Designing a minibinder for a Myxococcia acyl-CoA thioesterase

Target, acyl-CoA thioesterase from Myxococcia: MSPVLPDRSLFKVKVDMEVRWGDMDALGHVNNARYLTFFETARIAYFGSLGPDKRISVEGATPVLARVTCDYLRPVEYPATLQVGVRVTRVGSTSFEFEHLVLDKATGEPCAFGTAVLVAFDLRTRAKAPLPESIRARIREVDGL

Starting binder: GVPNLGVELYAVRLEIARDFGKDPKSDTYRVTIFDRATGEALASWVKDTYADAVRQLDEAARALRQ

This is the structural model for those sequences.
Amino acid sequence: MSPVLPDRSLFKVKVDMEVRWGDMDALGHVNNARYLTFFETARIAYFGSLGPDKRISVEGATPVLARVTCDYLRPVEYPATLQVGVRVTRVGSTSFEFEHLVLDKATGEPCAFGTAVLVAFDLRTRAKAPLPESIRARIREVDGL
Amino acid sequence: GVPNLGVELYAVRLEIARDFGKDPKSDTYRVTIFDRATGEALASWVKDTYADAVRQLDEAARALRQ
């Protein structure tokens, strides 16, 4: 059974990211750890500015990263522009899951794909909390869930 | 024969998972080489730290390019 990347048209939120010379590792490719930062930037863009510093922030509950995967499909070299698409694929009572698709903008080639599970966490009680309505509403607006 | 086409046939996955409410040292780090067509894992490593996982990831990715 072949792993199949999601259709790129499903990703309604996309962020263009210029690869910097400083992103290169010793072998001339974007450092593999940098992709996790690319994913995070795209997730932030998905929700827009929900707090005063343009981070995802909601009163009483904060989404925290419980699990992330990154599949490294094709190495990327400077110079390049990456288009990072992000979408939500599942919503639970306290959690939701993103997919991220990284494309080379010039060629359309998939470079990386990843998932992230986020859990709403009440910092005061140190326990899982119901997803805030602001998060649910945004997911419904963008991905119809 | 077909020469070394590693990056076209295989890919590397990094997975990081956290168990909430527990010591951060209980986080798990897994690196897997998998067949891109079938999803089959060809090799897999579990590491204790992020730094070790990134080293294994870089090594696996390098091996596919040779």
């Amino acid at each position: 059974m072949s792993p199949v990347l999601p259709d790129r048209s499903l990703f309604k939120v996309k962020v263009d990211m210029e690869v910097r010379w400083g992103d290169m590792d010793a072998l001339g490719h974007v450092n593999n750890a940098r992709y996790l930062t690319f994913f995070e930037t795209a997730r932030i863009a998905y929700f827009g500015s929900l707090g005063p510093d343009k981070r995802i922030s909601v009163e009483g509950a904060t989404p925290v990263l419980a699990r992330v995967t990154c599949d490294y499909l094709r190495p990327v070299e400077y110079p390049a522009t990456l288009q990072v698409g992000v979408r939500v694929t599942r919503v639970g009572s306290t959690s939701f899951e993103f997919e991220h698709l990284v494309l080379d903008k010039a060629t359309g080639e998939p470079c990386a794909f990843g998932t992230a599970v986020l859990v709403a966490f009440d910092l005061r009680t140190r326990a899982k909390a119901p997803l805030p309505e602001s998060i649910r509403a945004r997911i419904r607006e963008v991905d119809g869930l | 024969g077909v020469p070394n086409l590693g990056v076209e046939l295989y890919a590397v996955r990094l997975e990081i998972a956290r168990d909430f409410g527990k010591d951060p040292k209980s986080d798990t780090y897994r690196v897997t080489i998998f067949d891109r067509a079938t999803g089959e894992a060809l090799a897999s490593w579990v590491k204790d730290t992020y730094a070790d996982a990134v080293r294994q990831l870089d090594e696996a990715a390098r091996a596919l390019r040779q």

All structures and binding outcomes here are computed predictions, and none has been measured in an experiment.

Step 1. The starting binder, our first reference, receives I16T and T38R. I16, on its first strand, pairs backbones with target V68 and rests its side chain there, while loop residue T38 grazes target M1 and P3. After these mutations, the binder is predicted to hold on far more loosely than the reference. No reliable bound arrangement emerges. Threonine probably offers V68 too little nonpolar surface, although the arginine may also contribute.

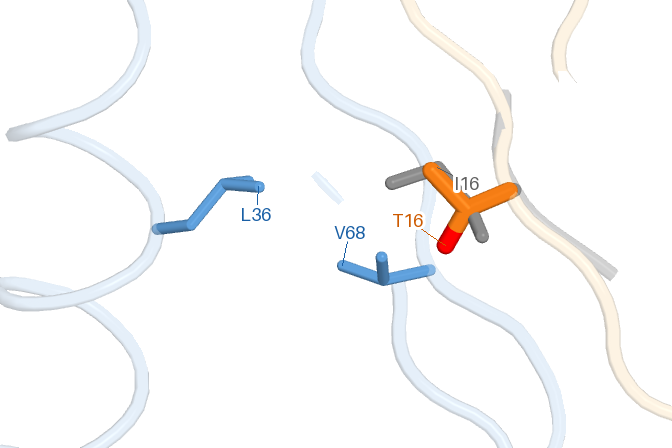
I16T near target L36 and V68, with the old side chain gray, the new one orange and target residues blue. Each close-up shows one of several predicted models, with close polar atoms joined by dashes; only those that persist from model to model count as bonds in the text.

Step 2. Next come A11L and F20Y, both in binder loops. A11 brushes target Y72 and L73, and F20 lies against target V64, L65, A66 and F121. With the pair in place, the binder is predicted to underperform the reference. L11 reaches target S2 and D71, which binder F34 no longer touches, and Y20 keeps only V64 and F121. The added hydroxyl may sit poorly in this nonpolar patch.

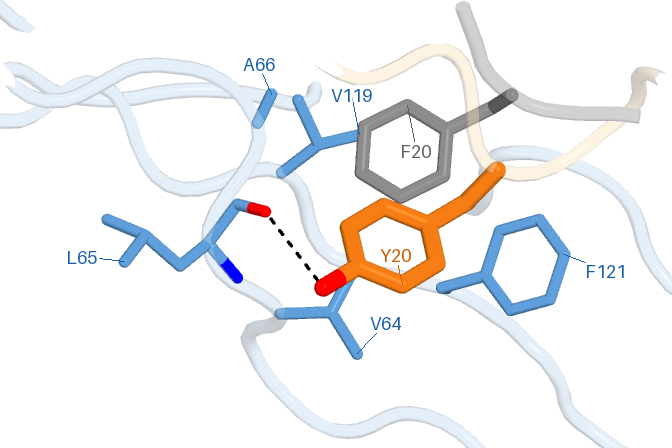
F20Y with target V64, L65, A66, V119 and F121.

Step 3. G39H alters a binder loop that skims target M1 and P3, and L57H replaces a helix leucine lying against target N32 and Y72. Here the mutations sharply lower predicted binding. H39 finds no lasting partner. H57 hydrogen-bonds to N32 but leaves Y72, and binder R36 lets go of target L73. A polar bond seems a poor exchange for leucine's cover of the aromatic ring.

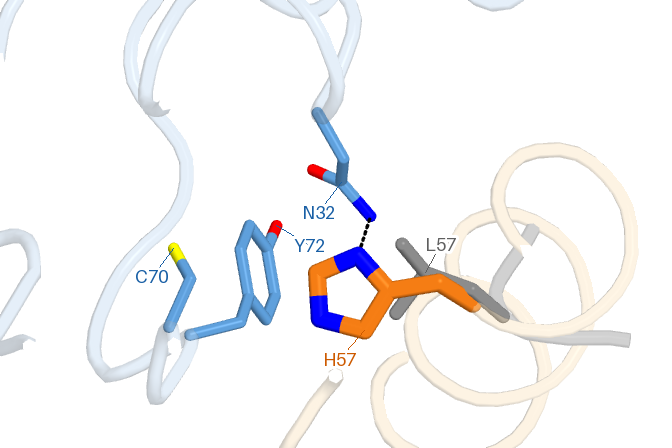
L57H with target N32, C70 and Y72.

Step 4. The mutations are E15P and R62L. Binder strand residue E15 lies across target R67 and T69, forming a salt bridge with R67, and helix residue R62 touches target L27. The resulting complex is likely far looser than with the reference, and the model cannot place the binder with confidence. Proline is the natural suspect, since it removes the charge and tends to distort a strand.

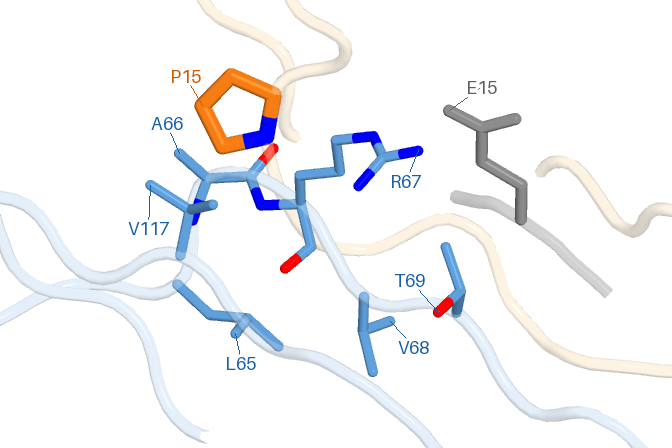
E15P, with the variant laid onto the reference pose, beside target L65 to T69 and V117.

Step 5. F34Y changes a residue on the binder's second strand that touches target D71, and R65Q a helix residue against target H29 and P75. After both, the binder is expected to hold on about as tightly as the reference, which stays. Y34 adds a hydrogen bond to D71, while Q65 bonds to H29 and keeps P75. Such bonds may merely replace those made with water.

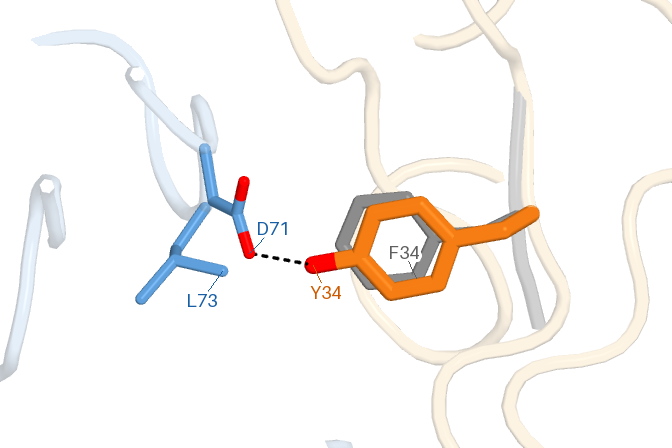
F34Y with target D71 and L73.

Step 6. Now we have A17V and S26P. Binder strand residue A17 only grazes target A66 and R67, and loop residue S26 has no regular partner. With these in place, the binder is predicted to outbind the reference and takes over that role. V17 settles against R67, while binder E15 keeps its salt bridge but lies less closely on that arginine, and F20 leaves target A66. Valine suits a strand and proline may stiffen the loop without touching the target, so either could be responsible.

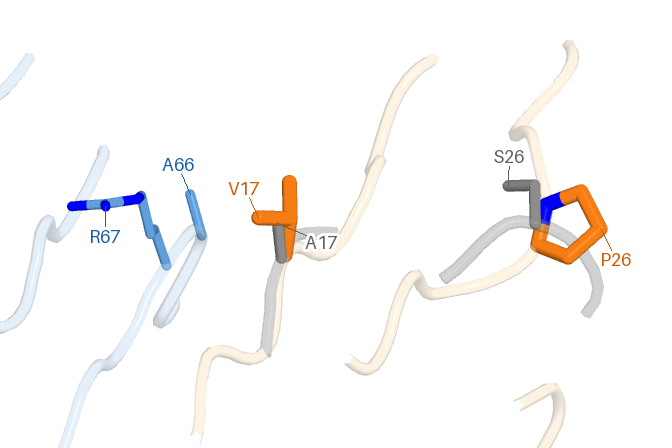
A17V and S26P, with target A66 and R67.

Step 7. E15R reverses the binder charge paired with target R67, and T38I changes a loop residue brushing target S2 and P3. Here computed binding falls steeply. R15 still touches target T69 but brings a positive charge up to R67, and I38 makes no lasting contact. Repulsion in place of a salt bridge is the likeliest cause.

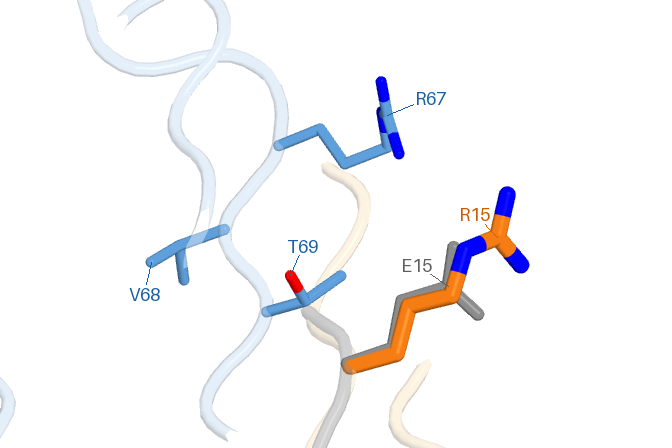
E15R with target R67, V68 and T69.

Step 8. E8L affects a binder loop residue with no regular partner, and D58N a helix residue hydrogen-bonded to target N32. The modelled complex is likely no different in strength from that of the reference, so neither is kept. L8 stays unengaged and N58 preserves the bond, suggesting that this contact does not need a charge.

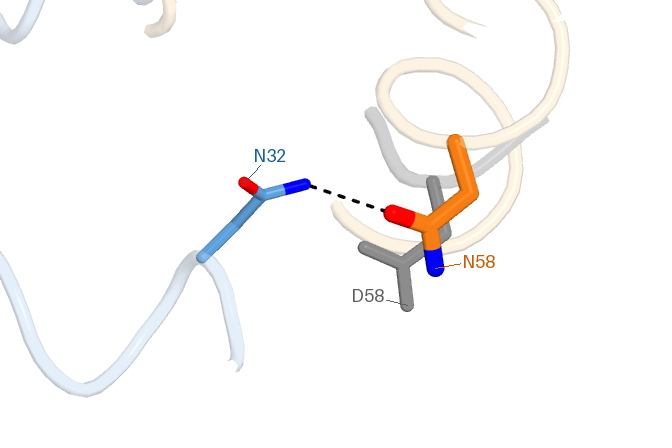
D58N with target N32.

Step 9. G21H and K22I are neighbors in a binder loop, where G21 skims target F121 and R126, and K22 skims T125 and R126. After these mutations, the binder is predicted to hold on more loosely than the reference. H21 just reaches target K128, and I22 makes no persistent contact. Such light contacts explain little, though the loop may need glycine's flexibility.

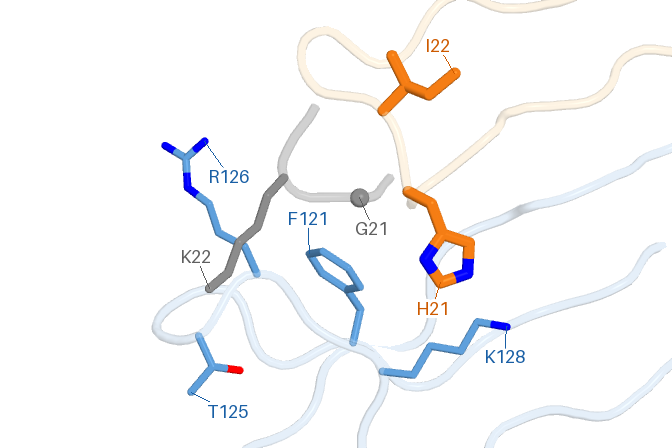
G21H and K22I with target F121, T125, R126 and K128.

Step 10. E8S lies in the binder's opening loop and D35L on its second strand, and neither acid regularly meets the target. With both in place, the binder is predicted to match the reference, which is retained. The new side chains are equally uninvolved, as befits positions outside the interface.

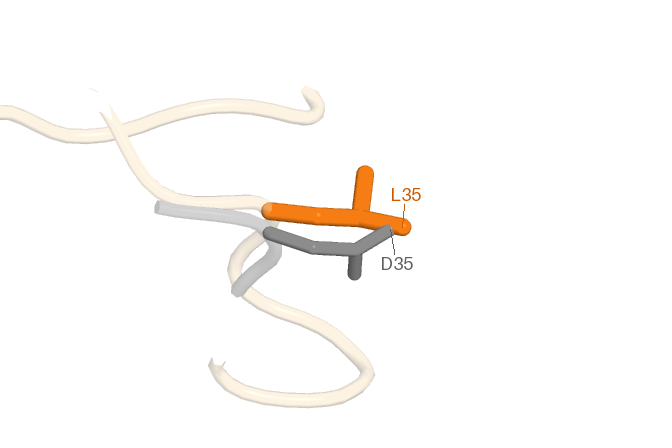
D35L, with no target residue close enough to draw.

Step 11. L14N and R18S both fall on the binder's first strand, where the backbones of L14 and R18 hydrogen-bond to target C70 and A66, respectively. Here the pair greatly lowers predicted binding, and no dependable binding mode remains. The backbone bonds are still chemically possible, so the smaller polar side chains may destabilize the strand or the fold that presents it.

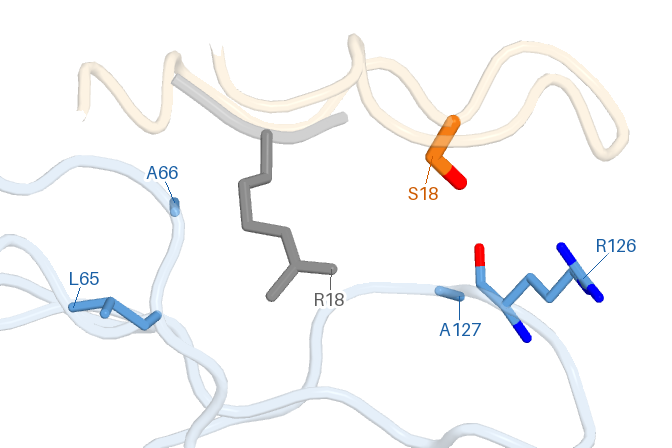
R18S, with the variant laid onto the reference pose, near target L65, A66, R126 and A127.

Step 12. L57D and R65E put acids into the binder helix, where L57 touches target N32 and Y72, and R65 touches H29 and P75. The predicted complex is far looser than with the reference. D57 hydrogen-bonds to N32 but abandons Y72, much as histidine did, and E65 disengages. Losing the nonpolar leucine probably hurts, and the acids may also sit badly near target D25.

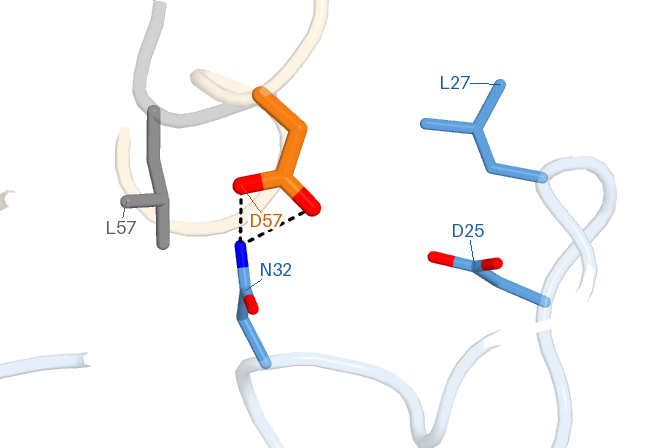
L57D, with the old binder laid onto the new pose, near target D25, L27 and N32.

Step 13. P24G changes a binder loop residue grazing target R126, and V54E a helix residue with no regular partner. After these, the binder is predicted to hold on more tightly and becomes the reference. E54 reaches target L36, G24 makes no lasting contact, and the binder repositions. Its L9 and Y10 now lie against target Y72, with Y10 also on L73. In exchange, binder V12 loses its backbone bond to Y72, F20 leaves target L65, and F34 leaves target D71. The new nonpolar contacts may explain the gain, but neither mutation can be singled out.

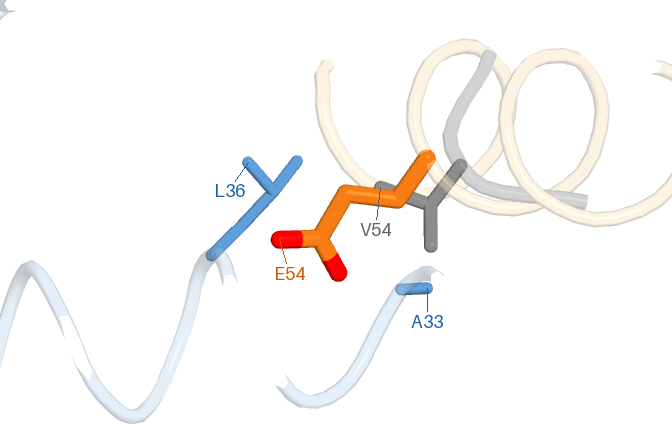
V54E, with the old binder laid onto the new pose, near target A33 and L36.

Step 14. G1S, at the binder's N-terminus, is combined with D35L, and neither original residue engages the target. With these in place, the binder is predicted to underperform the reference. The replacements make no steady contacts either, yet the binder slips toward its earlier arrangement: V12 regains target Y72, while L9 and Y10 release it. That loss may be the cost, though local contacts do not explain the movement.

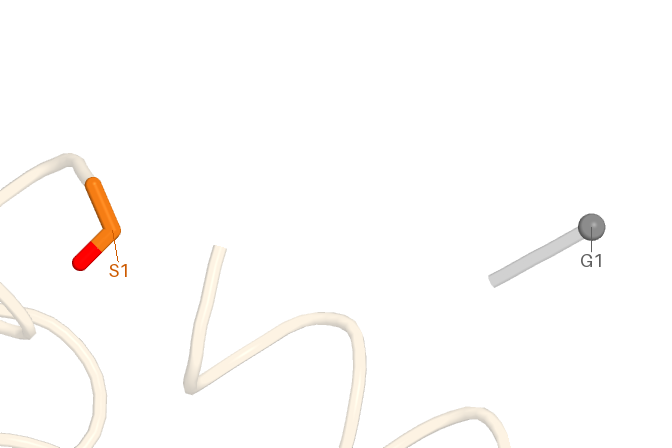
G1S, with the old binder laid onto the new pose and no target residue close enough to draw.

Step 15. E8S returns alongside F34R, and neither binder position has a regular partner in the reference. Here the pair raises predicted binding, giving a new reference. S8 and R34 also stay off the target, but binder R36 gains a salt bridge to target D71, and binder D58 trades contact with target A33 for a hydrogen bond to N32. The benefit looks indirect. E8S was part of a neutral pair in step 10, but in a different pose, so F34R cannot take sole credit.

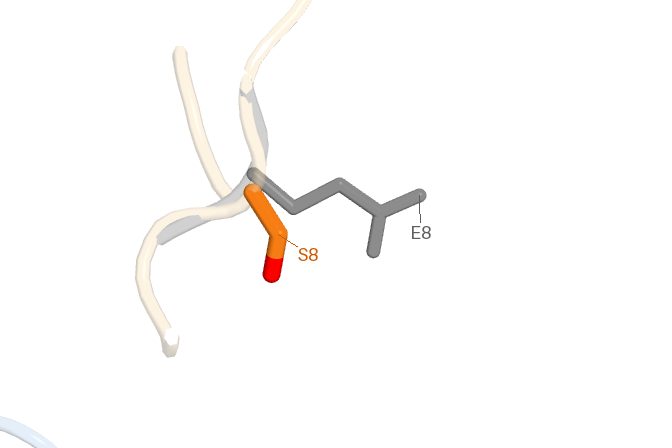
E8S, with no target residue close enough to draw.

Step 16. L9M and F20N alter binder loops at opposite ends of the first strand. L9 touches target Y72, and F20 lies against target V64, A66 and F121. The modelled complex is far looser than with the reference. N20 keeps V64 and bonds to the target's L65 backbone, but loses A66 and F121. The binder moves, and both M9 and Y10 come away from Y72. As with tyrosine, polarity at position 20 seems ill suited, though the disruption at the other end may matter as much.

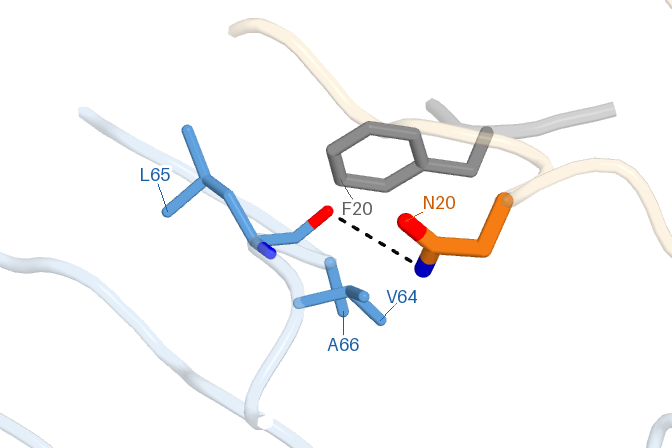
F20N, with the old binder laid onto the new pose, near target V64, L65 and A66.

Step 17. E15Q and I16F sit side by side on the binder strand, where E15 forms the salt bridge with target R67 and I16 pairs with and rests against V68. After both, the binder is expected to hold on far more loosely than the reference. Q15 retains only target T69. F16 keeps V68, but the binder helix loses the contacts of Y50 with target L65, E54 with L36, and D58 with N32. The missing charge probably hurts, and the larger ring may push the helix away.

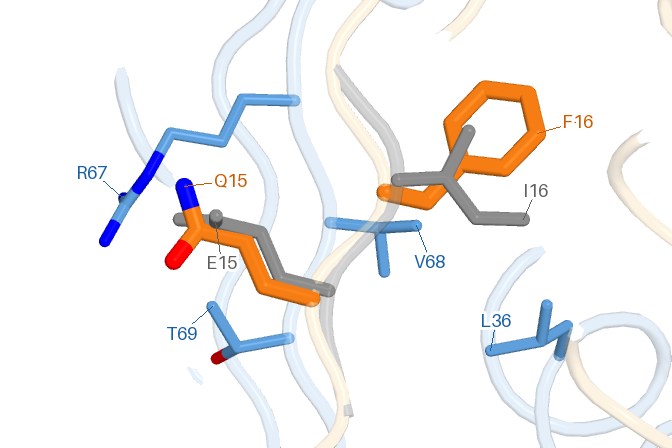
E15Q and I16F with target L36, R67, V68 and T69.

Step 18. I16M revisits the binder residue on target V68, together with R36Y. Binder R36 touches target P3, forms a salt bridge with D71 and bonds to the Y72 backbone. With these in place, the binder is predicted to underperform the reference. M16 keeps the backbone pairing without the side-chain contact, and the same helix contacts vanish as with F16. Y36 touches P3 and D71 but loses arginine's polar bonds. Either poorer shape at 16 or the lost charge at 36 could account for this.

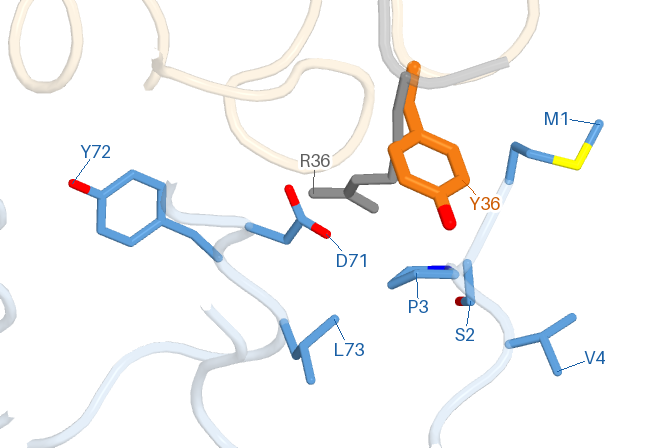
R36Y with target M1 to V4 and D71 to L73.

Step 19. D58N and R65Q are now combined in the binder helix. D58 hydrogen-bonds to target N31 and N32, while R65 forms a salt bridge with target D25 and touches L27. Here predicted binding holds steady, and the reference stays. N58 bonds to the backbone of target N32 and A33, and Q65 to H29 and N32. This polar region apparently offers interchangeable partners, consistent with steps 5 and 8.

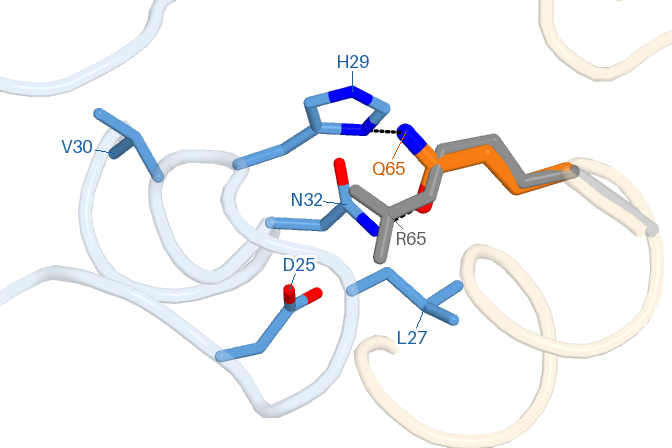
R65Q with target D25, L27, H29, V30 and N32.

The best design is the one from step 15, carrying E8S, A17V, P24G, S26P, F34R and V54E. It is predicted to bind far better than the starting binder, with a confidently modelled interface.

Final binder: GVPNLGVSLYAVRLEIVRDFGKDGKPDTYRVTIRDRATGEALASWVKDTYADAERQLDEAARALRQ

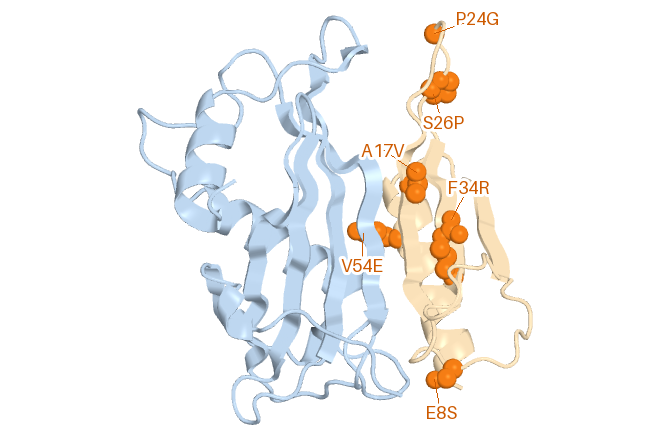
The final complex, with the target pale blue, the binder pale orange and side chains that differ from the start as orange spheres.

The predictions favor a binder that lays a strand alongside the target's, with the backbones of binder L14, I16 and R18 bonded to target C70, V68 and A66. Since mutations came in pairs, individual preferences remain inferences. The clearest are an acid at binder 15 for target R67, isoleucine at 16 against V68, and phenylalanine at 20 for the nonpolar V64, A66 and F121 patch. Binder V17 adds contact with R67, arginines at 13 and 36 complement target D71, and L9 and Y10 cover target Y72.

On the binder helix, the models favor leucine at 57, which ends up against target A33, and accept glutamate at 54 reaching L36. Positions 58 and 65 tolerate either their original charges or neutral amides that keep hydrogen bonding around target N32. The changes to avoid are proline or small polar residues in the pairing strand, loss or reversal of the charge at 15, reshaping of 16, and added polarity at 20 or 57. Even positions away from the target deserve care, because changes there can accompany a shift of the whole predicted interface.